Biochemist: The target is the ATP synthase epsilon chain from the Patescibacteria group: MSNKLSLDVISQEQQLLSQEVDMVLVPSMTGQIGILPGHISLFASLEAGELILTSGTRNEVFAITGGFLDVNQNQVTVLADSAIRAEDIDINKVEEAKKRAQEAMKDKSSEKDFKLAEADLRKAILELKVAKRRRHSTLAF

The starting nanobody, numbered sequentially along its chain, is: QVQLQESGGGLVQAGGSLRLSCAVSGITFSESSMYWYRQAPGKQRELVAIILRLGITSYADSAKGRFTISRDNTKNTVYLQMDNLKPEDTAVYYCNARYEGQHYWGQGTQVTVSS

Modelled complex:
Amino acid sequence: MSNKLSLDVISQEQQLLSQEVDMVLVPSMTGQIGILPGHISLFASLEAGELILTSGTRNEVFAITGGFLDVNQNQVTVLADSAIRAEDIDINKVEEAKKRAQEAMKDKSSEKDFKLAEADLRKAILELKVAKRRRHSTLAF
Amino acid sequence: QVQLQESGGGLVQAGGSLRLSCAVSGITFSESSMYWYRQAPGKQRELVAIILRLGITSYADSAKGRFTISRDNTKNTVYLQMDNLKPEDTAVYYCNARYEGQHYWGQGTQVTVSS
């Protein structure tokens, strides 16, 4: 029996990562769920938040906007609606996206358009929070 | 011995349709996740579609609305229905099974879309 998880992280746009890890933390409706080797089979919906994986002494952090988790026999798949590595977040571009979403919410053309803009705003806020956390952790060392 | 055999490729005119099949042996297929990848000449291999063991699907942006992945666990087969094909869909298409933490690859099938 392996002491590792086999993790794939896939967004709707591409496969972001395929590697063995020690642990995966995922965002669910009830908070973060930790997956370790030997975990029982699990399928769950994911909320917007941080996906954290640990390999040795290293952590990698992704901002995800939702999706699905599938766990079976140490095989873990995260299908994210949208995902980005914390280190790849361009803060300036995300701040511009936040402003565009805020402006779009002032346009009351339809309820669907408002909800799309609200989702874009939540995504931008999450990405900024994740980027700031990564930067703070790096500078604190 | 794990084997993946793609079929259904060929030459088709733009706007046409093809259905790819991938027959899988040597694993417990119902426990696998199945992937379709493609690789055009001079380009990196890219993910097209995925179907998890419980049937949840996801698609690359280039495939959404035109391609449909499906699986038949009684035939140990995954399918890719490709509609409204474009010349940029020309590539070798590869089936991939993820089972017990390992990825297994087929030999690929050529899809050529003429304008």

Structural biologist: All structures and outcomes here come from computation, and none is measured in an assay.

Biochemist: What does L52H/S58Y do in the binder's CDR2?

Structural biologist: L52 rests against target T77 and L79, and S58 also meets L79. The mutant is predicted to bind more weakly than the starting design and has no reliable placement. A more polar residue at 52 or a bulky ring at 58 may fit poorly around L79.

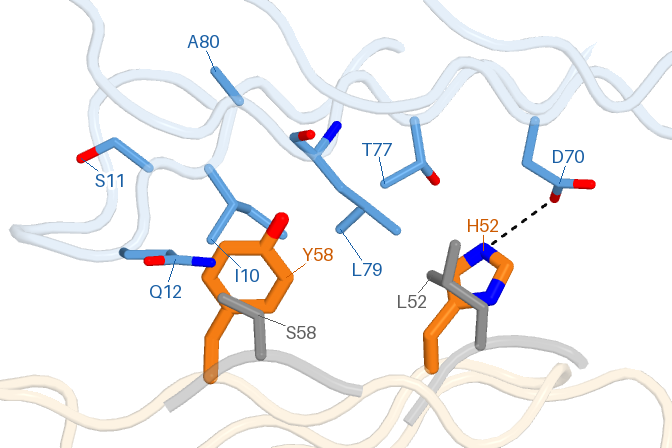
L52H/S58Y near target T77 and L79, with old side chains gray, new ones orange and target residues blue. In every panel, a dashed line is a polar contact in that particular model; the text follows the consensus of the predictions, so the two can differ.

Biochemist: How about Y35S/L52V/L54E/Y99E, again on the starting design?

Structural biologist: Y35 in CDR1 hydrogen-bonds to target D8 and lies against I10. L52 covers target T77 and L79, L54 meets F43, and Y99 in CDR3 grazes Q75. Predicted affinity is lower, and the binding mode is uncertain. Losing the D8 bond or putting a charge beside the F43 ring could each contribute.

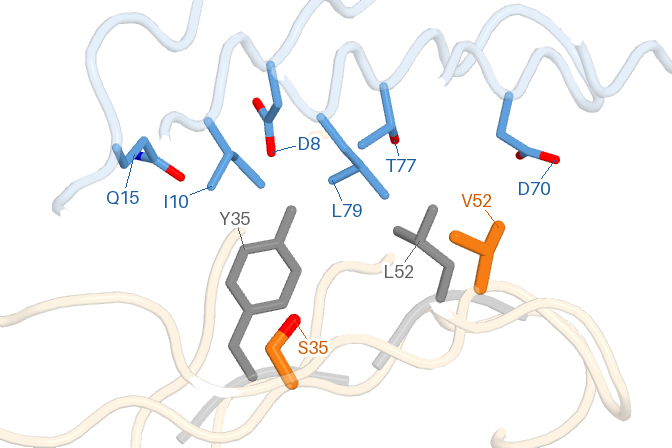
L52V and Y35S with target D8, I10, T77 and L79.

Biochemist: And E31S/L52N/I56R/S58Y?

Structural biologist: E31 in CDR1 hydrogen-bonds to target N72, I56 sits against target F43 and F68, and L52 and S58 share target L79. The calculation disfavors this mutant and finds no convincing arrangement. Asparagine and arginine may be too polar for this hydrophobic patch, though no single swap can be blamed.

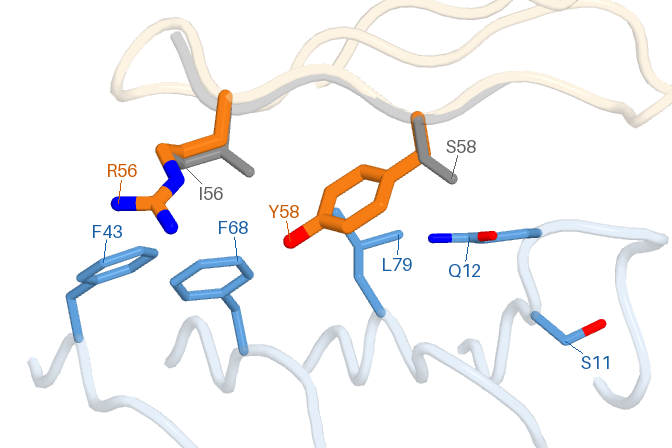
S58Y and I56R laid onto the earlier design's pose, near target F43, F68 and L79.

Biochemist: What happens with S58G alone?

Structural biologist: This removes the serine side chain lying against target L79. The mutant is predicted to bind more tightly and becomes the best design so far. G58 only brushes L79, so contacts don't explain the gain. Glycine's backbone freedom might help CDR2 settle.

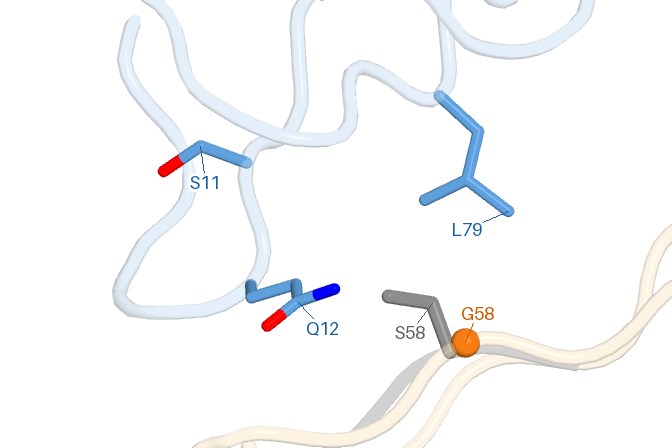
S58G beside target S11, Q12 and L79.

Biochemist: With G58 kept, what about S33T/Y59L/Y99F/H103R?

Structural biologist: S33 in CDR1 lightly touches target D70, Q75 and T77. Y59 grazes target Q12, Y99 grazes Q75, and H103 in CDR3 hydrogen-bonds to target D8. Predicted affinity is much higher, and all four swaps carry forward.

T33 and the backbone of F99 now hydrogen-bond to target Q75, and framework L47 settles against target I10. L59 only skims target E13, as R103 does Q15 and S18. A better grip on Q75 is a plausible reason, but the credit belongs to the set.

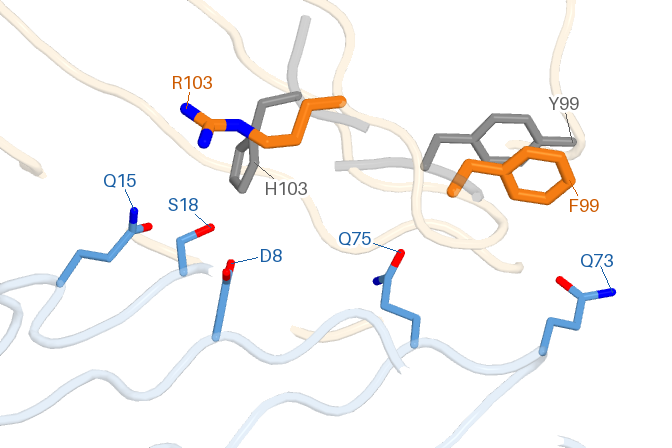
H103R and Y99F with target D8, Q15, S18 and Q75.

Biochemist: How does Y35S/F99Y compare with that design?

Structural biologist: Y35 bonds to target D8, and the F99 backbone to target Q75. The pair is disfavored by the calculation. Y99 keeps the backbone bond, whereas S35 has no lasting contact. Serine is probably too short to reach D8, and new framework contacts with target Q12 and E13 apparently don't compensate.

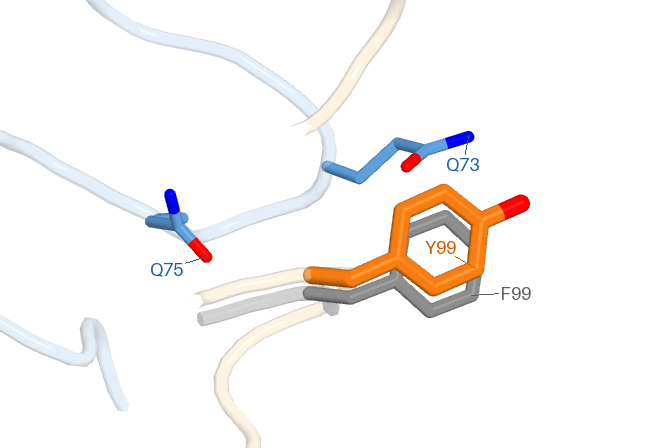
F99Y beside target Q73 and Q75.

Biochemist: What does G58N do?

Structural biologist: In the best design so far, G58 just brushes target E13. Predicted affinity is about the same, so glycine stays. N58 hydrogen-bonds to the backbone of target S11 and meets L79, while binder I50, L52 and D61 gain packing. The cost of burying an amide may offset those gains. Evidently this position has room for a modest side chain.

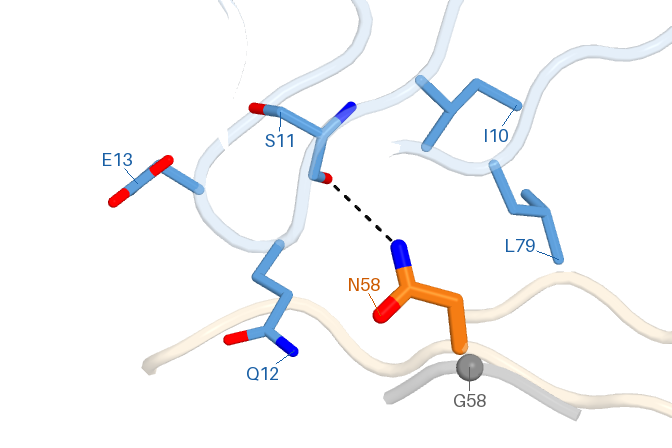
G58N with target S11, E13 and L79.

Biochemist: And Y35F?

Structural biologist: Y35 bonds to target D8, and this swap removes only its hydroxyl. The mutant is predicted to bind more weakly. F35 makes only glancing contact with target D8 and I10, and the bonds from binder R98 to target S6 and binder G101 to target Q75 disappear. Together with the serine result, this suggests the site needs a hydroxyl held at tyrosine's reach.

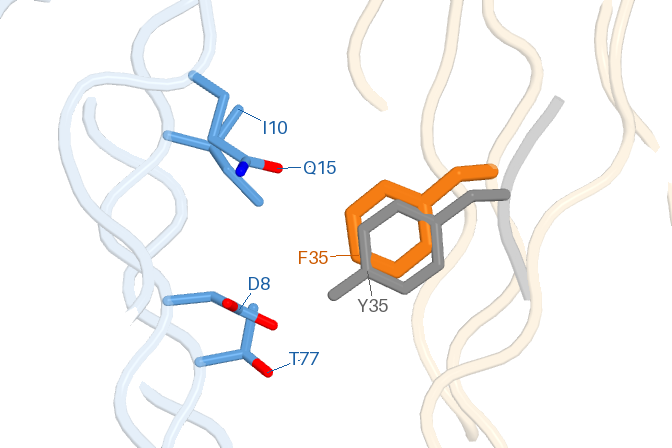
Y35F near target D8 and I10.

Biochemist: What comes of T28I/R98L/F99Y/E100R?

Structural biologist: T28 in CDR1 has no stable contact. R98 in CDR3 forms a salt bridge with target D8 and hydrogen-bonds to S6 and Q75. The F99 backbone also bonds to Q75, and E100 leans on target Q73. The calculation strongly disfavors the mutant.

I28 still makes no steady contact and Y99 only grazes Q75. L98 and R100 bond to Q75 through their backbones, but the salt bridge is gone, as is binder E31's bond to target N72. Losing the charge at 98 seems the likeliest cause.

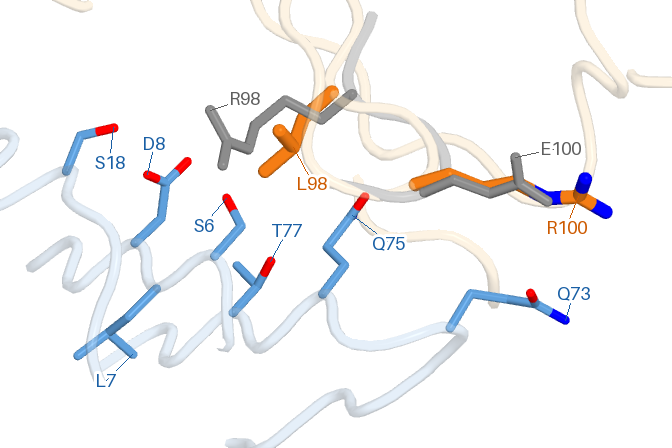
R98L and E100R with target S6, D8, Q73 and Q75.

Biochemist: What about R98L by itself?

Structural biologist: This isolates the arginine that engages target S6, D8 and Q75. Predicted affinity is far lower. L98 retains only packing against Q75, binder T33 loses its bond to Q75, and binder R53 loses contacts with target D70 and V71. R98 seems both to pair with D8 and to steady the neighboring loops, which leucine cannot do.

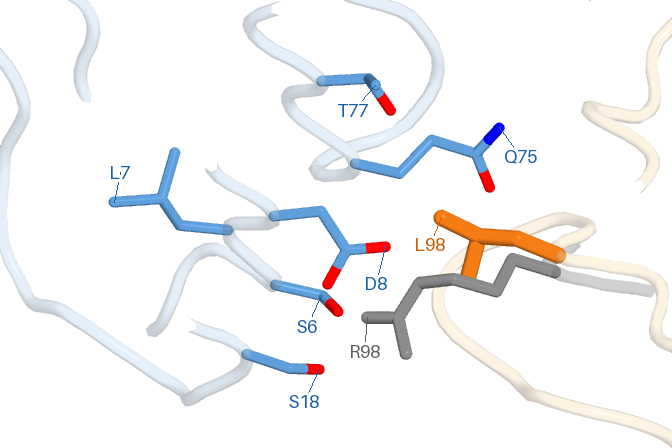
R98L among target S6, D8, Q75 and T77.

Biochemist: How does T33S/R53N fare?

Structural biologist: T33 bonds to target Q75. R53 in CDR2 forms a salt bridge with target D70, lies against N72 and bonds to the V71 backbone. The mutant is predicted to bind much more weakly, with no dependable pose. Asparagine lacks arginine's charge and reach, which probably matters at D70, although the swap at 33 may contribute.

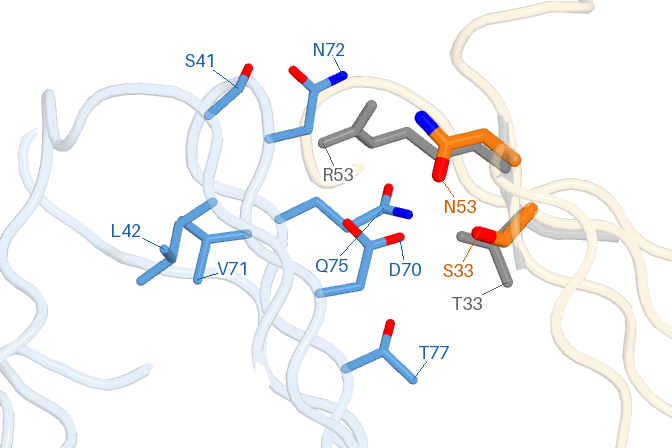
T33S/R53N laid onto the earlier design's pose, near target D70, V71, N72 and Q75.

Biochemist: And L54A/I56Y/L59Y/R103H?

Structural biologist: L54 touches target F43, and I56 touches both F43 and F68. L59 skims target E13, and R103 skims Q15 and S18. Here predicted affinity is lower.

A54 and Y56 still meet the same rings, Y59 grazes target Q12, and H103 regains its bond to target D8. Binder I50 and L52 gain packing, while R53 trades its bond to target V71 for one to S41. CDR2 may sit differently, but the contacts give no clear explanation.

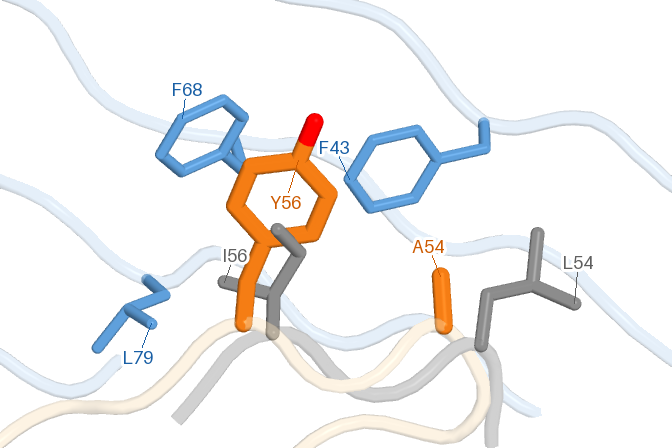
I56Y and L54A with target F43, F68 and L79.

Biochemist: What does Y35L/R53N/R98S/E100Q do?

Structural biologist: Y35 and R98 both engage target D8, R53 pairs with target D70, and E100 rests on target Q73. This combination is heavily disfavored by the calculation and cannot be placed with confidence. Removing the partners of both aspartates probably costs the binder its main polar anchors.

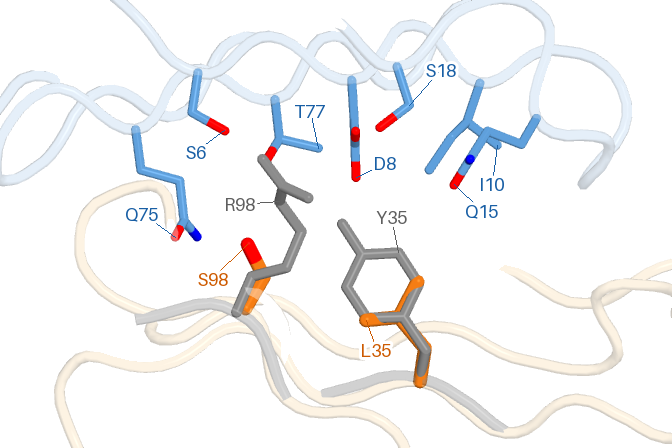
R98S and Y35L laid onto the earlier design's pose, near target S6, D8 and I10.

Biochemist: How about I56T/E100R?

Structural biologist: I56 lies against target F43 and F68, and E100 against target Q73. The calculation favors this mutant, making it the best design so far.

T56, branched like isoleucine, keeps contact with both rings. R100 hydrogen-bonds to Q73 and, through its backbone, to target Q75. Binder E31 switches from target N72 to Q73, and framework K64 bonds to target Q12. The richer bonding around Q73 may explain the gain, though neither swap is tested alone.

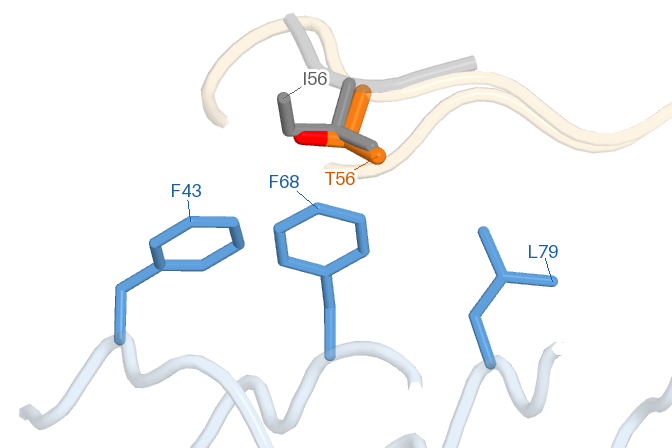
I56T beside target F43, F68 and L79.

Biochemist: From there, what about R53L/R100L?

Structural biologist: R53 engages target D70, V71 and N72, while R100 bonds to target Q73 and Q75. The mutant is predicted to bind more weakly. L53 touches only N72. L100 keeps its packing and its backbone bond to Q75 but loses the bond to Q73. Hydrophobic contact seems a poor substitute for arginine's polar interactions here.

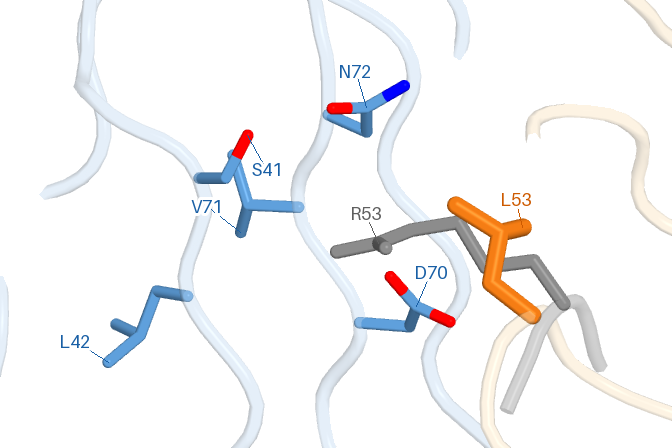
R53L near target D70, V71 and N72.

Biochemist: What happens with T33Y/R53L/R98K/G101E?

Structural biologist: T33 and the G101 backbone bond to target Q75, and R53 pairs with target D70. R98 now reaches target S6, D8, Q75, V76 and T77. Predicted affinity is much lower, and no trustworthy pose emerges. Lysine keeps the charge but probably cannot reproduce arginine's spread of hydrogen bonds, and tyrosine may crowd position 33. The four effects can't be separated.

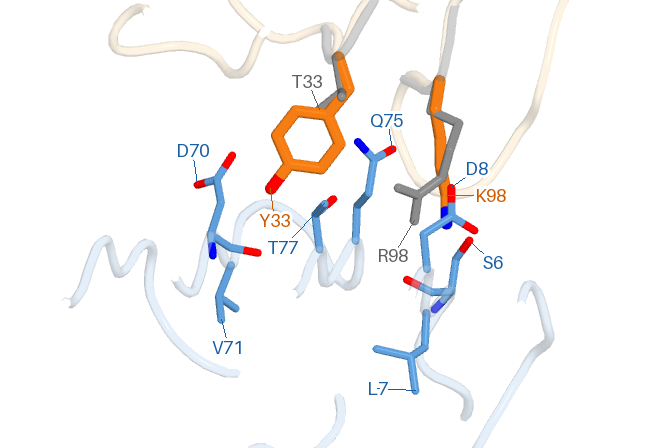
R98K and T33Y laid onto the earlier design's pose, near target S6, D8, Q75 and T77.

Biochemist: And T33L?

Structural biologist: T33 hydrogen-bonds to target Q75. With leucine, the design is predicted to bind far more weakly. L33 lies against target T77 instead, and binder L52 loses its own contact there. Framework L47 loses its packing against target I10, and K64 its bond to target Q12. A larger side chain without a hydroxyl probably both breaks the Q75 bond and nudges the binder out of place.

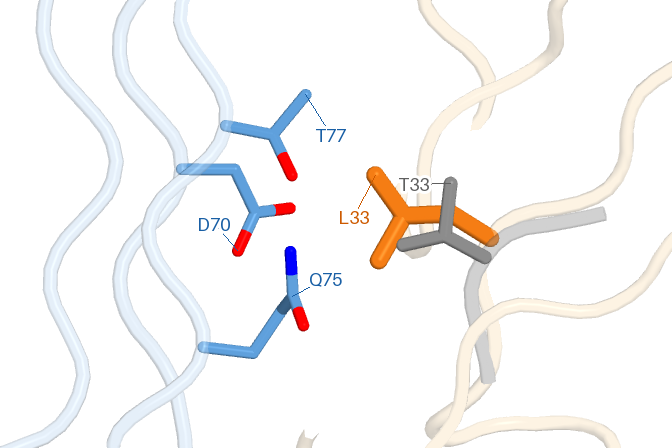
T33L with target D70, Q75 and T77.

Biochemist: Which design is best overall?

Structural biologist: The one carrying S33T/I56T/S58G/Y59L/Y99F/E100R/H103R. Its modelled interface is confident, and it is predicted to bind much more tightly than the starting design.

Its sequence is: QVQLQESGGGLVQAGGSLRLSCAVSGITFSESTMYWYRQAPGKQRELVAIILRLGTTGLADSAKGRFTISRDNTKNTVYLQMDNLKPEDTAVYYCNARFRGQRYWGQGTQVTVSS

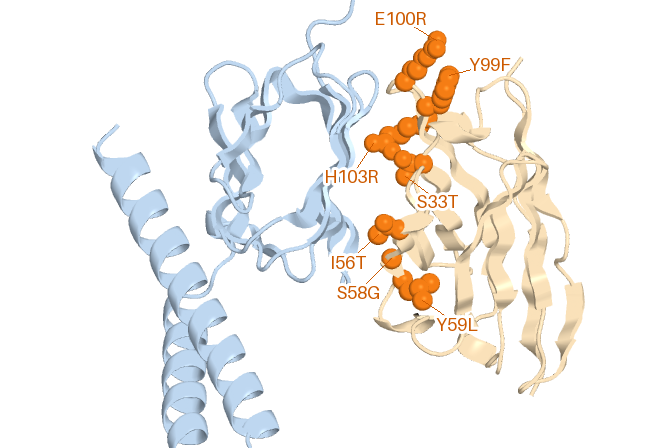
The whole final complex, with the target pale blue, the binder pale orange and side chains that differ from the start as orange spheres.

Biochemist: What does this target want from a binder?

Structural biologist: The predictions favor polar anchors on the target's strands. The clearest single-swap evidence supports arginine at binder position 98 and tyrosine at 35, both facing target D8, and a small hydroxyl-bearing residue, threonine, at 33 for target Q75. Combined swaps also support R53 for target D70 and R100 for target Q73. In the final model, the CDR3 backbone holds Q75, and binder R103 pairs with D8 and bonds to target S18.

At the target's hydrophobic patch around F43, F68 and L79, the favored design keeps leucines at 52 and 54 and a compact threonine at 56. Glycine and asparagine do about equally well at 58. The predictions argue against bulk at 33, losing the hydroxyl at 35, replacing R53 or R98 and, less certainly, putting charges against the target's aromatic rings.